# Mutating a minibinder against a mismatch-specific DNA glycosylase

The binder covers a surface made largely of loops, with a few helices at its edges, on a mismatch-specific DNA glycosylase from Actinomycetes. This surface mixes exposed backbone, nonpolar side chains and several arginines. The binder, a 70-residue chain with three helices, meets it mainly through helix 1, helix 3 and its C-terminal tail. No binding measurements enter here: every structure and outcome is computed.

Target sequence: MSRADLGAFRSATVAPLLEPGLRLLFVGINPSLWTAATRTHFAHPGNRFYPALVEAGILPWLPQFGAGLDQRERRMIADAGVGIANLVDRATARADELDREELRAGAARLESIVAEHRPHVVAVAGVTAYRQGFGRPQAVAGEQPESLGDARLWVVPNPSGLNAHDTVATLARAYAEPARAAGLLG

Starting binder: DFFKLSEEEQIKLMSEAVKGLDKYQEKQNLNLTEKEGRAAFAKILKEVLKKNGKSISDKEIKEIFDYFFN

This is the structural model for those sequences.
Amino acid sequence: MSRADLGAFRSATVAPLLEPGLRLLFVGINPSLWTAATRTHFAHPGNRFYPALVEAGILPWLPQFGAGLDQRERRMIADAGVGIANLVDRATARADELDREELRAGAARLESIVAEHRPHVVAVAGVTAYRQGFGRPQAVAGEQPESLGDARLWVVPNPSGLNAHDTVATLARAYAEPARAAGLLG
Amino acid sequence: DFFKLSEEEQIKLMSEAVKGLDKYQEKQNLNLTEKEGRAAFAKILKEVLKKNGKSISDKEIKEIFDYFFN
Repeated sequence: MSRADLGAFRSATVAPLLEPGLRLLFVGINPSLWTAATRTHFAHPGNRFYPALVEAGILPWLPQFGAGLDQRERRMIADAGVGIANLVDRATARADELDREELRAGAARLESIVAEHRPHVVAVAGVTAYRQGFGRPQAVAGEQPESLGDARLWVVPNPSGLNAHDTVATLARAYAEPARAAGLLG
Repeated sequence: DFFKLSEEEQIKLMSEAVKGLDKYQEKQNLNLTEKEGRAAFAKILKEVLKKNGKSISDKEIKEIFDYFFN
């Protein structure tokens, strides 16, 4: 995809992956332009999200996420008890294009999603966005003292390929914690 | 020219570059700053393209970092 092709997806939205049997809900910040173009969360080919889930044993095999998930791949993720949503629905080139009020509104909307779909665990992928959206300026990665509705709440590292502090291996370890709490791992 | 490659080639080469970056970050004991990480990623991306008979410019790398990750 060219830069011009991707620019057409600014402010496009991507439907969350929310299916019956949901146990663990991953929540990203907002769609990238690549995510919007493929209608697939965490779809940028440089993203570590799906590789980390496979390495942690949460997913049984690696989907072709960069090309967009097909029905079989979506079913595989849902059958693993995994769902995916974002705090903010609109796509941007950069996450820092989002203002604090959008993040706060997104955090409030997430409460409704959790009340409706009843995941056992929510994992928000991004410490900075969590701090801003939930009004927790001192929050750190890990399980949070508060719940989100009836769900236990984690903050986990951002899976972006630009995250210089993590690899697929470190993300797999971090993502395994909420997965164990959700009953997806032994 | 990276952006003239097919989507399949762009996906494959970017995925290879991230694997290389992970190995490099592990060799550095995860001690890279964000600036150092971006510089390493840019260098690895150039090396991956060259190894596959392709090229990528500094301008294209900046666009990738501005439009596809950030």

Each variant is built on and compared with the incumbent, the best design so far. Mutations always refer to the binder.

## 1. Q10→V and L21→K

This pair is predicted to be strongly deleterious. Both positions lie in helix 1, where Q10 grazes target M1 and W34, and L21 grazes target R48 and G161. The variant cannot be placed reliably on the target. A lysine near R48 could be repelled, but the two mutations cannot be separated.

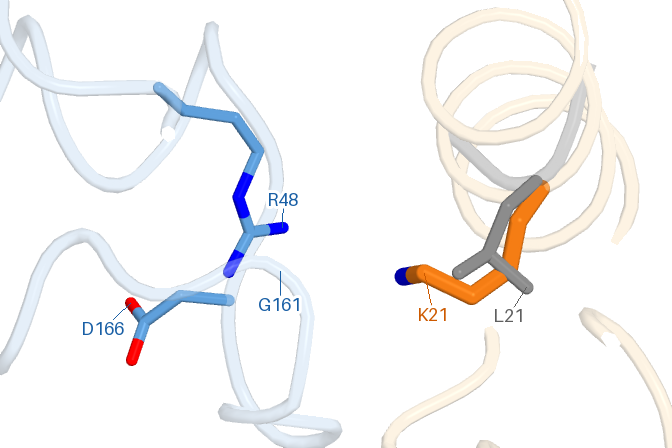
L21→K near target R48, G161 and D166, with the old side chain in gray, the new one in orange and target residues in blue. Only one of the repeated predictions is pictured each time, with dashes for its possible hydrogen bonds; the description keeps to bonds found in a majority of the models.

## 2. Q10→M and E63→Q

Predicted binding is sharply reduced, and no dependable binding mode emerges. In the incumbent, E63 of helix 3 forms a salt bridge with target R3. Glutamine keeps the size but drops the charge, while methionine removes the amide at position 10. Either loss may matter.

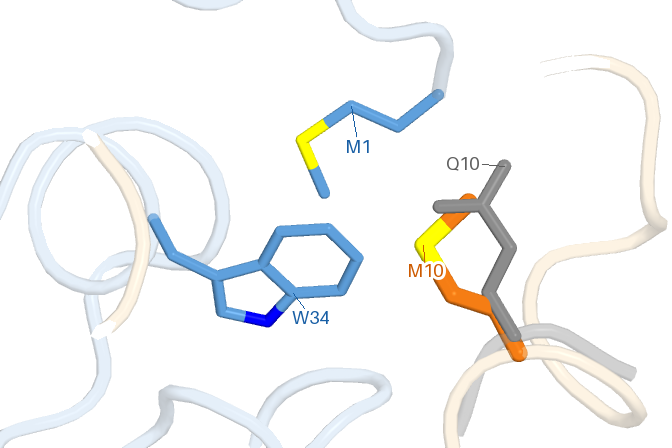
Q10→M beside target M1 and W34.

## 3. E63→Q and F65→H

The modelled interface deteriorates severely, and the binder's placement is again uncertain. Besides neutralizing the partner of target R3, this variant puts a polar ring in helix 3 where F65 rests against target L162. Histidine is plausibly a poorer match for leucine.

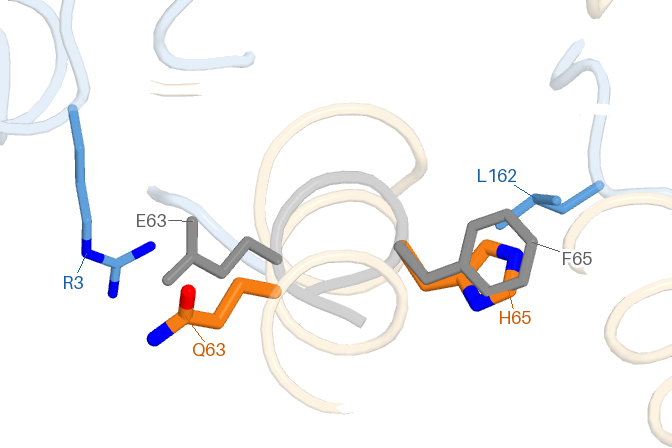
E63→Q and F65→H with target R3 and L162.

## 4. D66→F and N70→I

These mutations are predicted to be very damaging. D66 in helix 3 gives up its salt bridge with target R94, and the phenylalanine lies against R94 and A93 instead. The terminal N70 also touches R94, whereas isoleucine only brushes target S160. Nonpolar groups may serve this arginine less well than the polar pair.

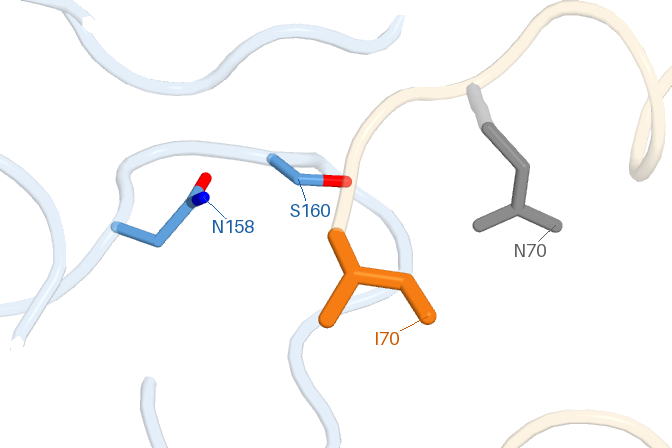
N70→I near target N158 and S160, with the old binder overlaid on the new pose.

## 5. Q25→I and E34→K

The combination is predicted to be neutral, and the starting design remains the incumbent. Q25 in helix 1 touches target A164 and hydrogen-bonds to the backbone of D166. Isoleucine loses that bond but contacts target A164 and T167, perhaps a fair exchange. In helix 2, E34 hardly reaches target A164 and H165, and lysine makes no lasting contact.

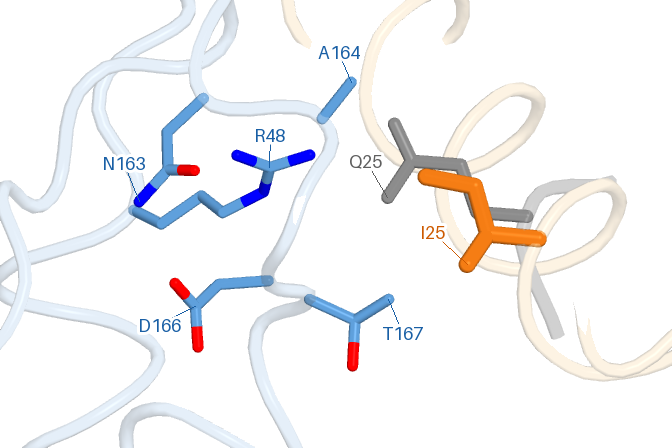
Q25→I among target R48, N163, A164, D166 and T167.

## 6. F68→Y and F69→I

Predicted affinity is much lower. In the tail, F68 contacts target L6 and H44, and tyrosine retains only H44. F69 spans target H44, G46, G161 and L162, while isoleucine reaches just L162. A flat ring probably covers the exposed glycine backbone better than a branched side chain.

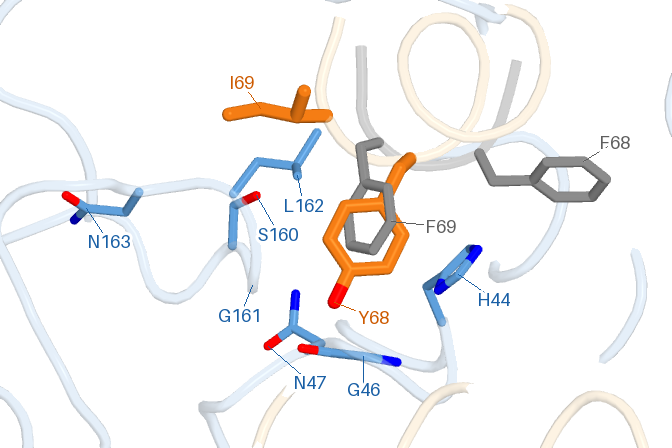
F68→Y and F69→I with target H44, G46, G161 and L162.

## 7. F3→W

This single mutation is predicted to be deleterious. F3, in the N-terminal loop, only skims target M1, whereas tryptophan settles against target S2, R3 and L6. Elsewhere, binder E7, Q25 and R38 gain contacts and M14 loses target H44. These mostly added contacts do not explain the decline.

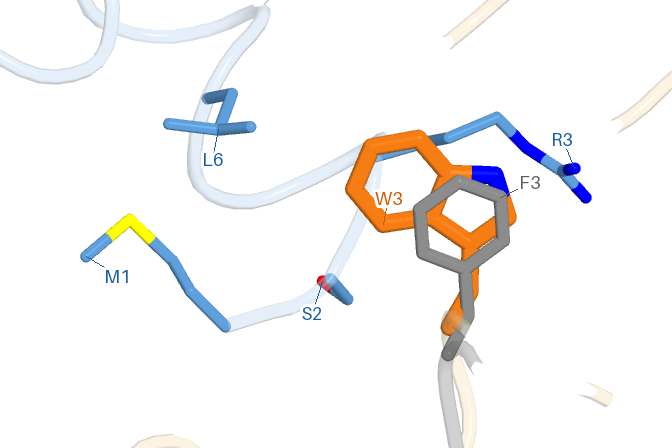
F3→W beside target M1, S2, R3 and L6.

## 8. Q10→S and F69→V

Predicted binding is greatly reduced, and the model finds no trustworthy placement. Both side chains shrink: serine has less reach toward target M1 and W34, and valine is unlikely to span the surface from target H44 to L162. The blame cannot be divided between them.

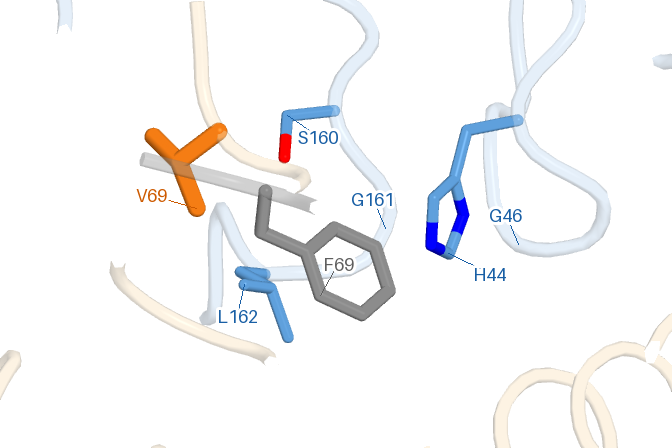
F69→V near target H44, G46, G161 and L162.

## 9. E63→V and Y67→G

The modelled interface deteriorates. Valine still touches target R3 but cannot form the salt bridge. Y67 rests on target A93, while glycine leaves only faint contact there and may loosen helix 3. Binder F69 also slips from target H44 and G46, suggesting that the disturbance extends into the tail.

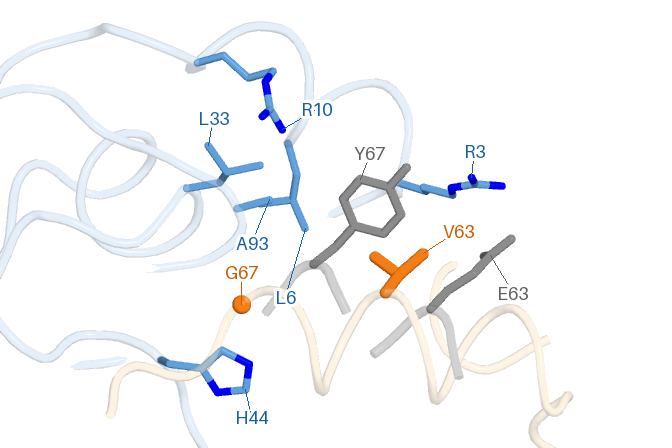
E63→V and Y67→G with target R3, L6, H44 and A93.

## 10. L30→E and F69→L

This pair is predicted to be strongly deleterious, with no reliable docked arrangement. L30, in the loop after helix 1, lightly touches target H165, T167 and T170, and glutamate brings a charge to that edge. Leucine is another aliphatic replacement for F69 to fare badly, although each has come with a second mutation.

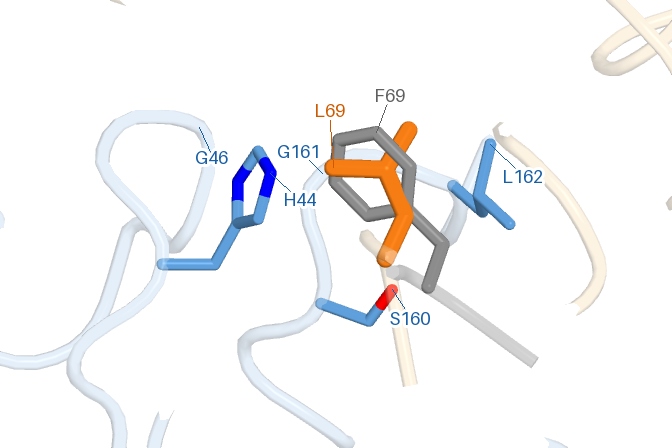
F69→L near target H44, G46, G161 and L162.

## 11. F69→H

The mutation is predicted to be beneficial, and the variant becomes the incumbent. Position 69 leaves the patch around target G46 and L162 and lodges against target N30, S32, A93, R94 and A95. There it hydrogen-bonds to target N30 and T92 and to the backbone of P31, T92 and A93, while its own backbone bonds to S32.

Histidine remains a flat ring but can donate and accept hydrogen bonds, which probably opens this polar site to it. The gain comes even though binder F68 loses target L6 and N70 loses target R94.

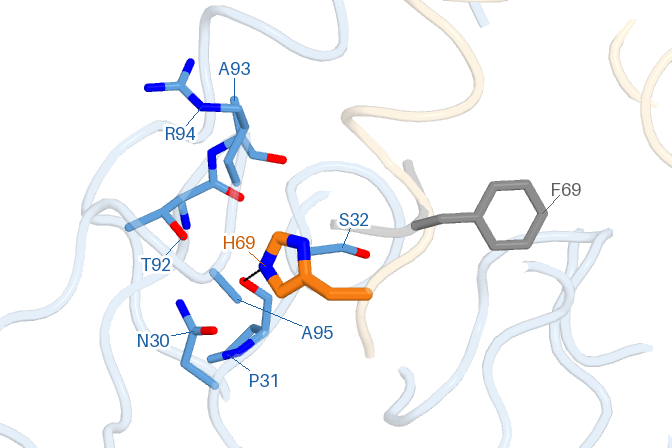
F69→H among target N30, S32, T92, A93, R94 and A95, with the old binder overlaid on the new pose.

## 12. R38→M and F65→G

Predicted affinity is lower. Methionine in helix 2 makes firmer contact with target L162 than R38 does, but glycine nearly abandons the contact that F65 makes with the same leucine. Binder H69 also loses its bond to the backbone of target A93. The methionine seems unable to make up for a missing ring and a more flexible helix 3.

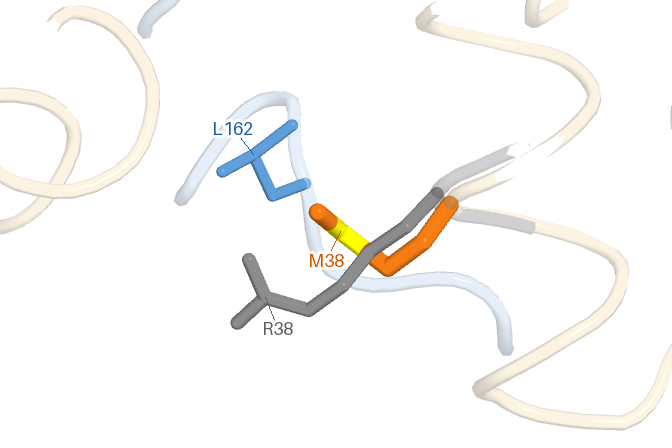
R38→M beside target L162.

## 13. E7→A and S15→N

The modelled interface improves greatly, and both helix 1 mutations are carried forward. E7 only skirts target M1, G66 and A67, whereas alanine sits against target W34. S15 grazes target P45, while the longer asparagine hydrogen-bonds to the backbone of G46. Binder F68 gains contact with target W34 too. Closer nonpolar packing and the new bond are both plausible causes, and neither mutation is tested alone.

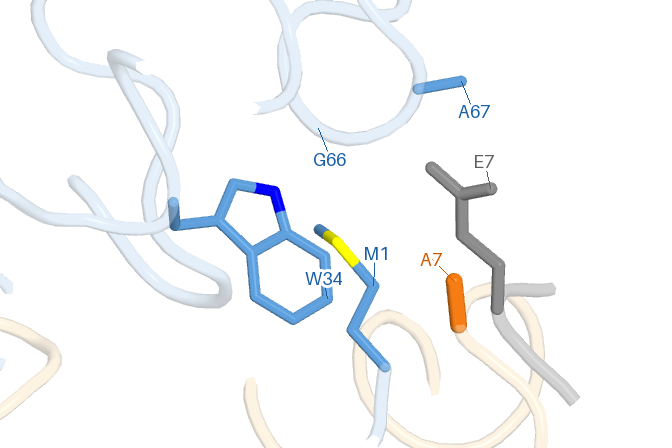
E7→A with target M1, W34, G66 and A67.

## 14. N70→M

Predicted binding is essentially unchanged, so the incumbent keeps N70. By now this asparagine bonds to the backbone of target N30 and touches F42. Methionine lies against target G161 and L162 instead, and binder Q25 gains hydrogen bonds to target R48 and the N163 backbone. The gains and losses appear to balance.

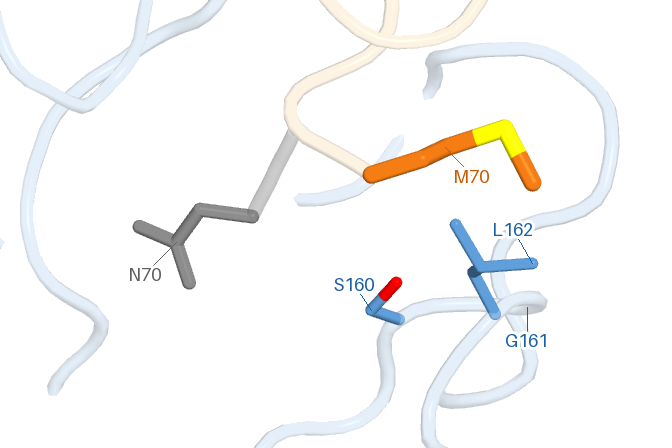
N70→M near target S160, G161 and L162, with the old binder overlaid on the new pose.

## 15. A7→M and L30→M

The two methionines are predicted to be tolerated, without displacing the incumbent. Position 7 keeps target W34 and adds M1, while position 30 exchanges target T170 for D166 and T167. Both sites seem to have room for a longer nonpolar side chain, with no evident benefit from the pair.

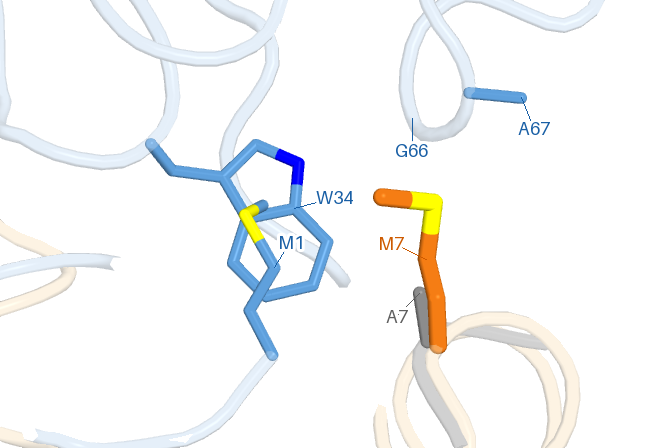
A7→M with target M1, W34, G66 and A67.

## 16. F3→W and L21→F

This pair is predicted to be advantageous and becomes the incumbent. F3 already contacts target R3 and L6 in this background, and tryptophan adds S2, although binder D1 loses a salt bridge with target R3. Phenylalanine at position 21 rests on target A164, where leucine only grazed R48 and G161. Since F3→W alone is deleterious in variant 7, the gain may come from F21, or the intervening mutations may have made tryptophan a better fit.

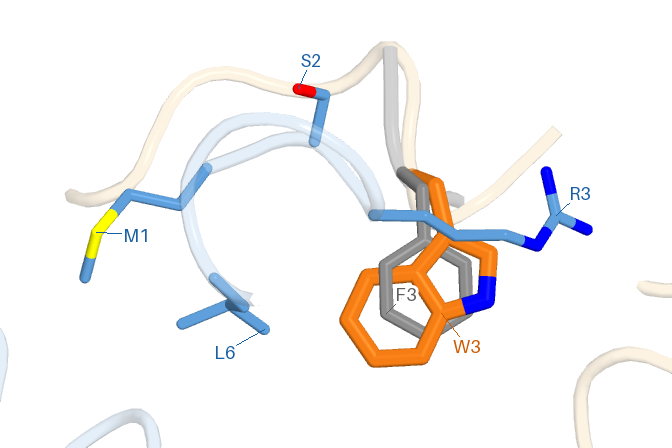
F3→W beside target M1, S2, R3 and L6.

## The resulting design

Variant 16 is the best overall, carrying F3→W, E7→A, S15→N, L21→F and F69→H. Its interface is modelled with confidence, and its predicted binding is far better than that of the starting design.

Final binder: DFWKLSAEEQIKLMNEAVKGFDKYQEKQNLNLTEKEGRAAFAKILKEVLKKNGKSISDKEIKEIFDYFHN

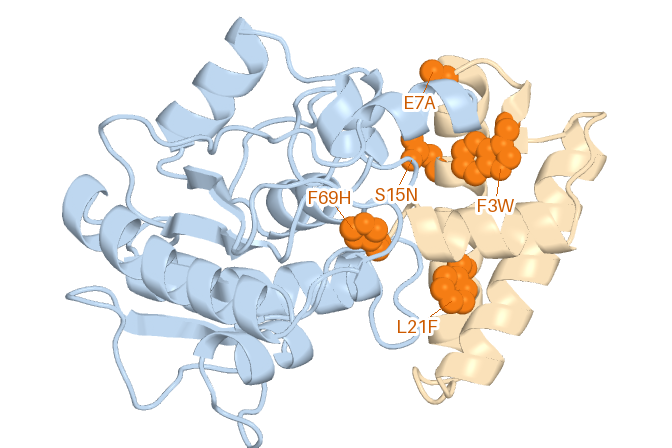
The whole final complex, with the target in pale blue, the binder in pale orange and the side chains that differ from the start as orange spheres.

## What this target wants

Along helix 1, the predictions favor nonpolar side chains at positions 7 and 11 against target W34, and at 14 and 18 over target P45 and G46. Polar residues supply the links: Q10 and N15 to the backbone of target M1 and G46, and D22 as a salt bridge to target R48. The support for A7 and N15 is joint, as is that for W3 and F21, while I11, M14, V18 and D22 are never mutated.

At the C-terminal end, the predictions favor histidine at 69, the only gain traced to a single mutation, facing target S32 and the T92–A95 stretch. They also favor keeping E63 opposite target R3, D66 beside target R94, and aromatic rings at 65, 67 and 68 against target L162, A93 and H44, respectively. Positions 25, 30, 34 and 70 accept some substitutions.

The changes to avoid, all inferred from paired mutations, are aliphatic residues at 69, glycine in helix 3, loss of the acids at 63 and 66, and replacement of Q10. Extra contacts alone do not ensure better predicted binding.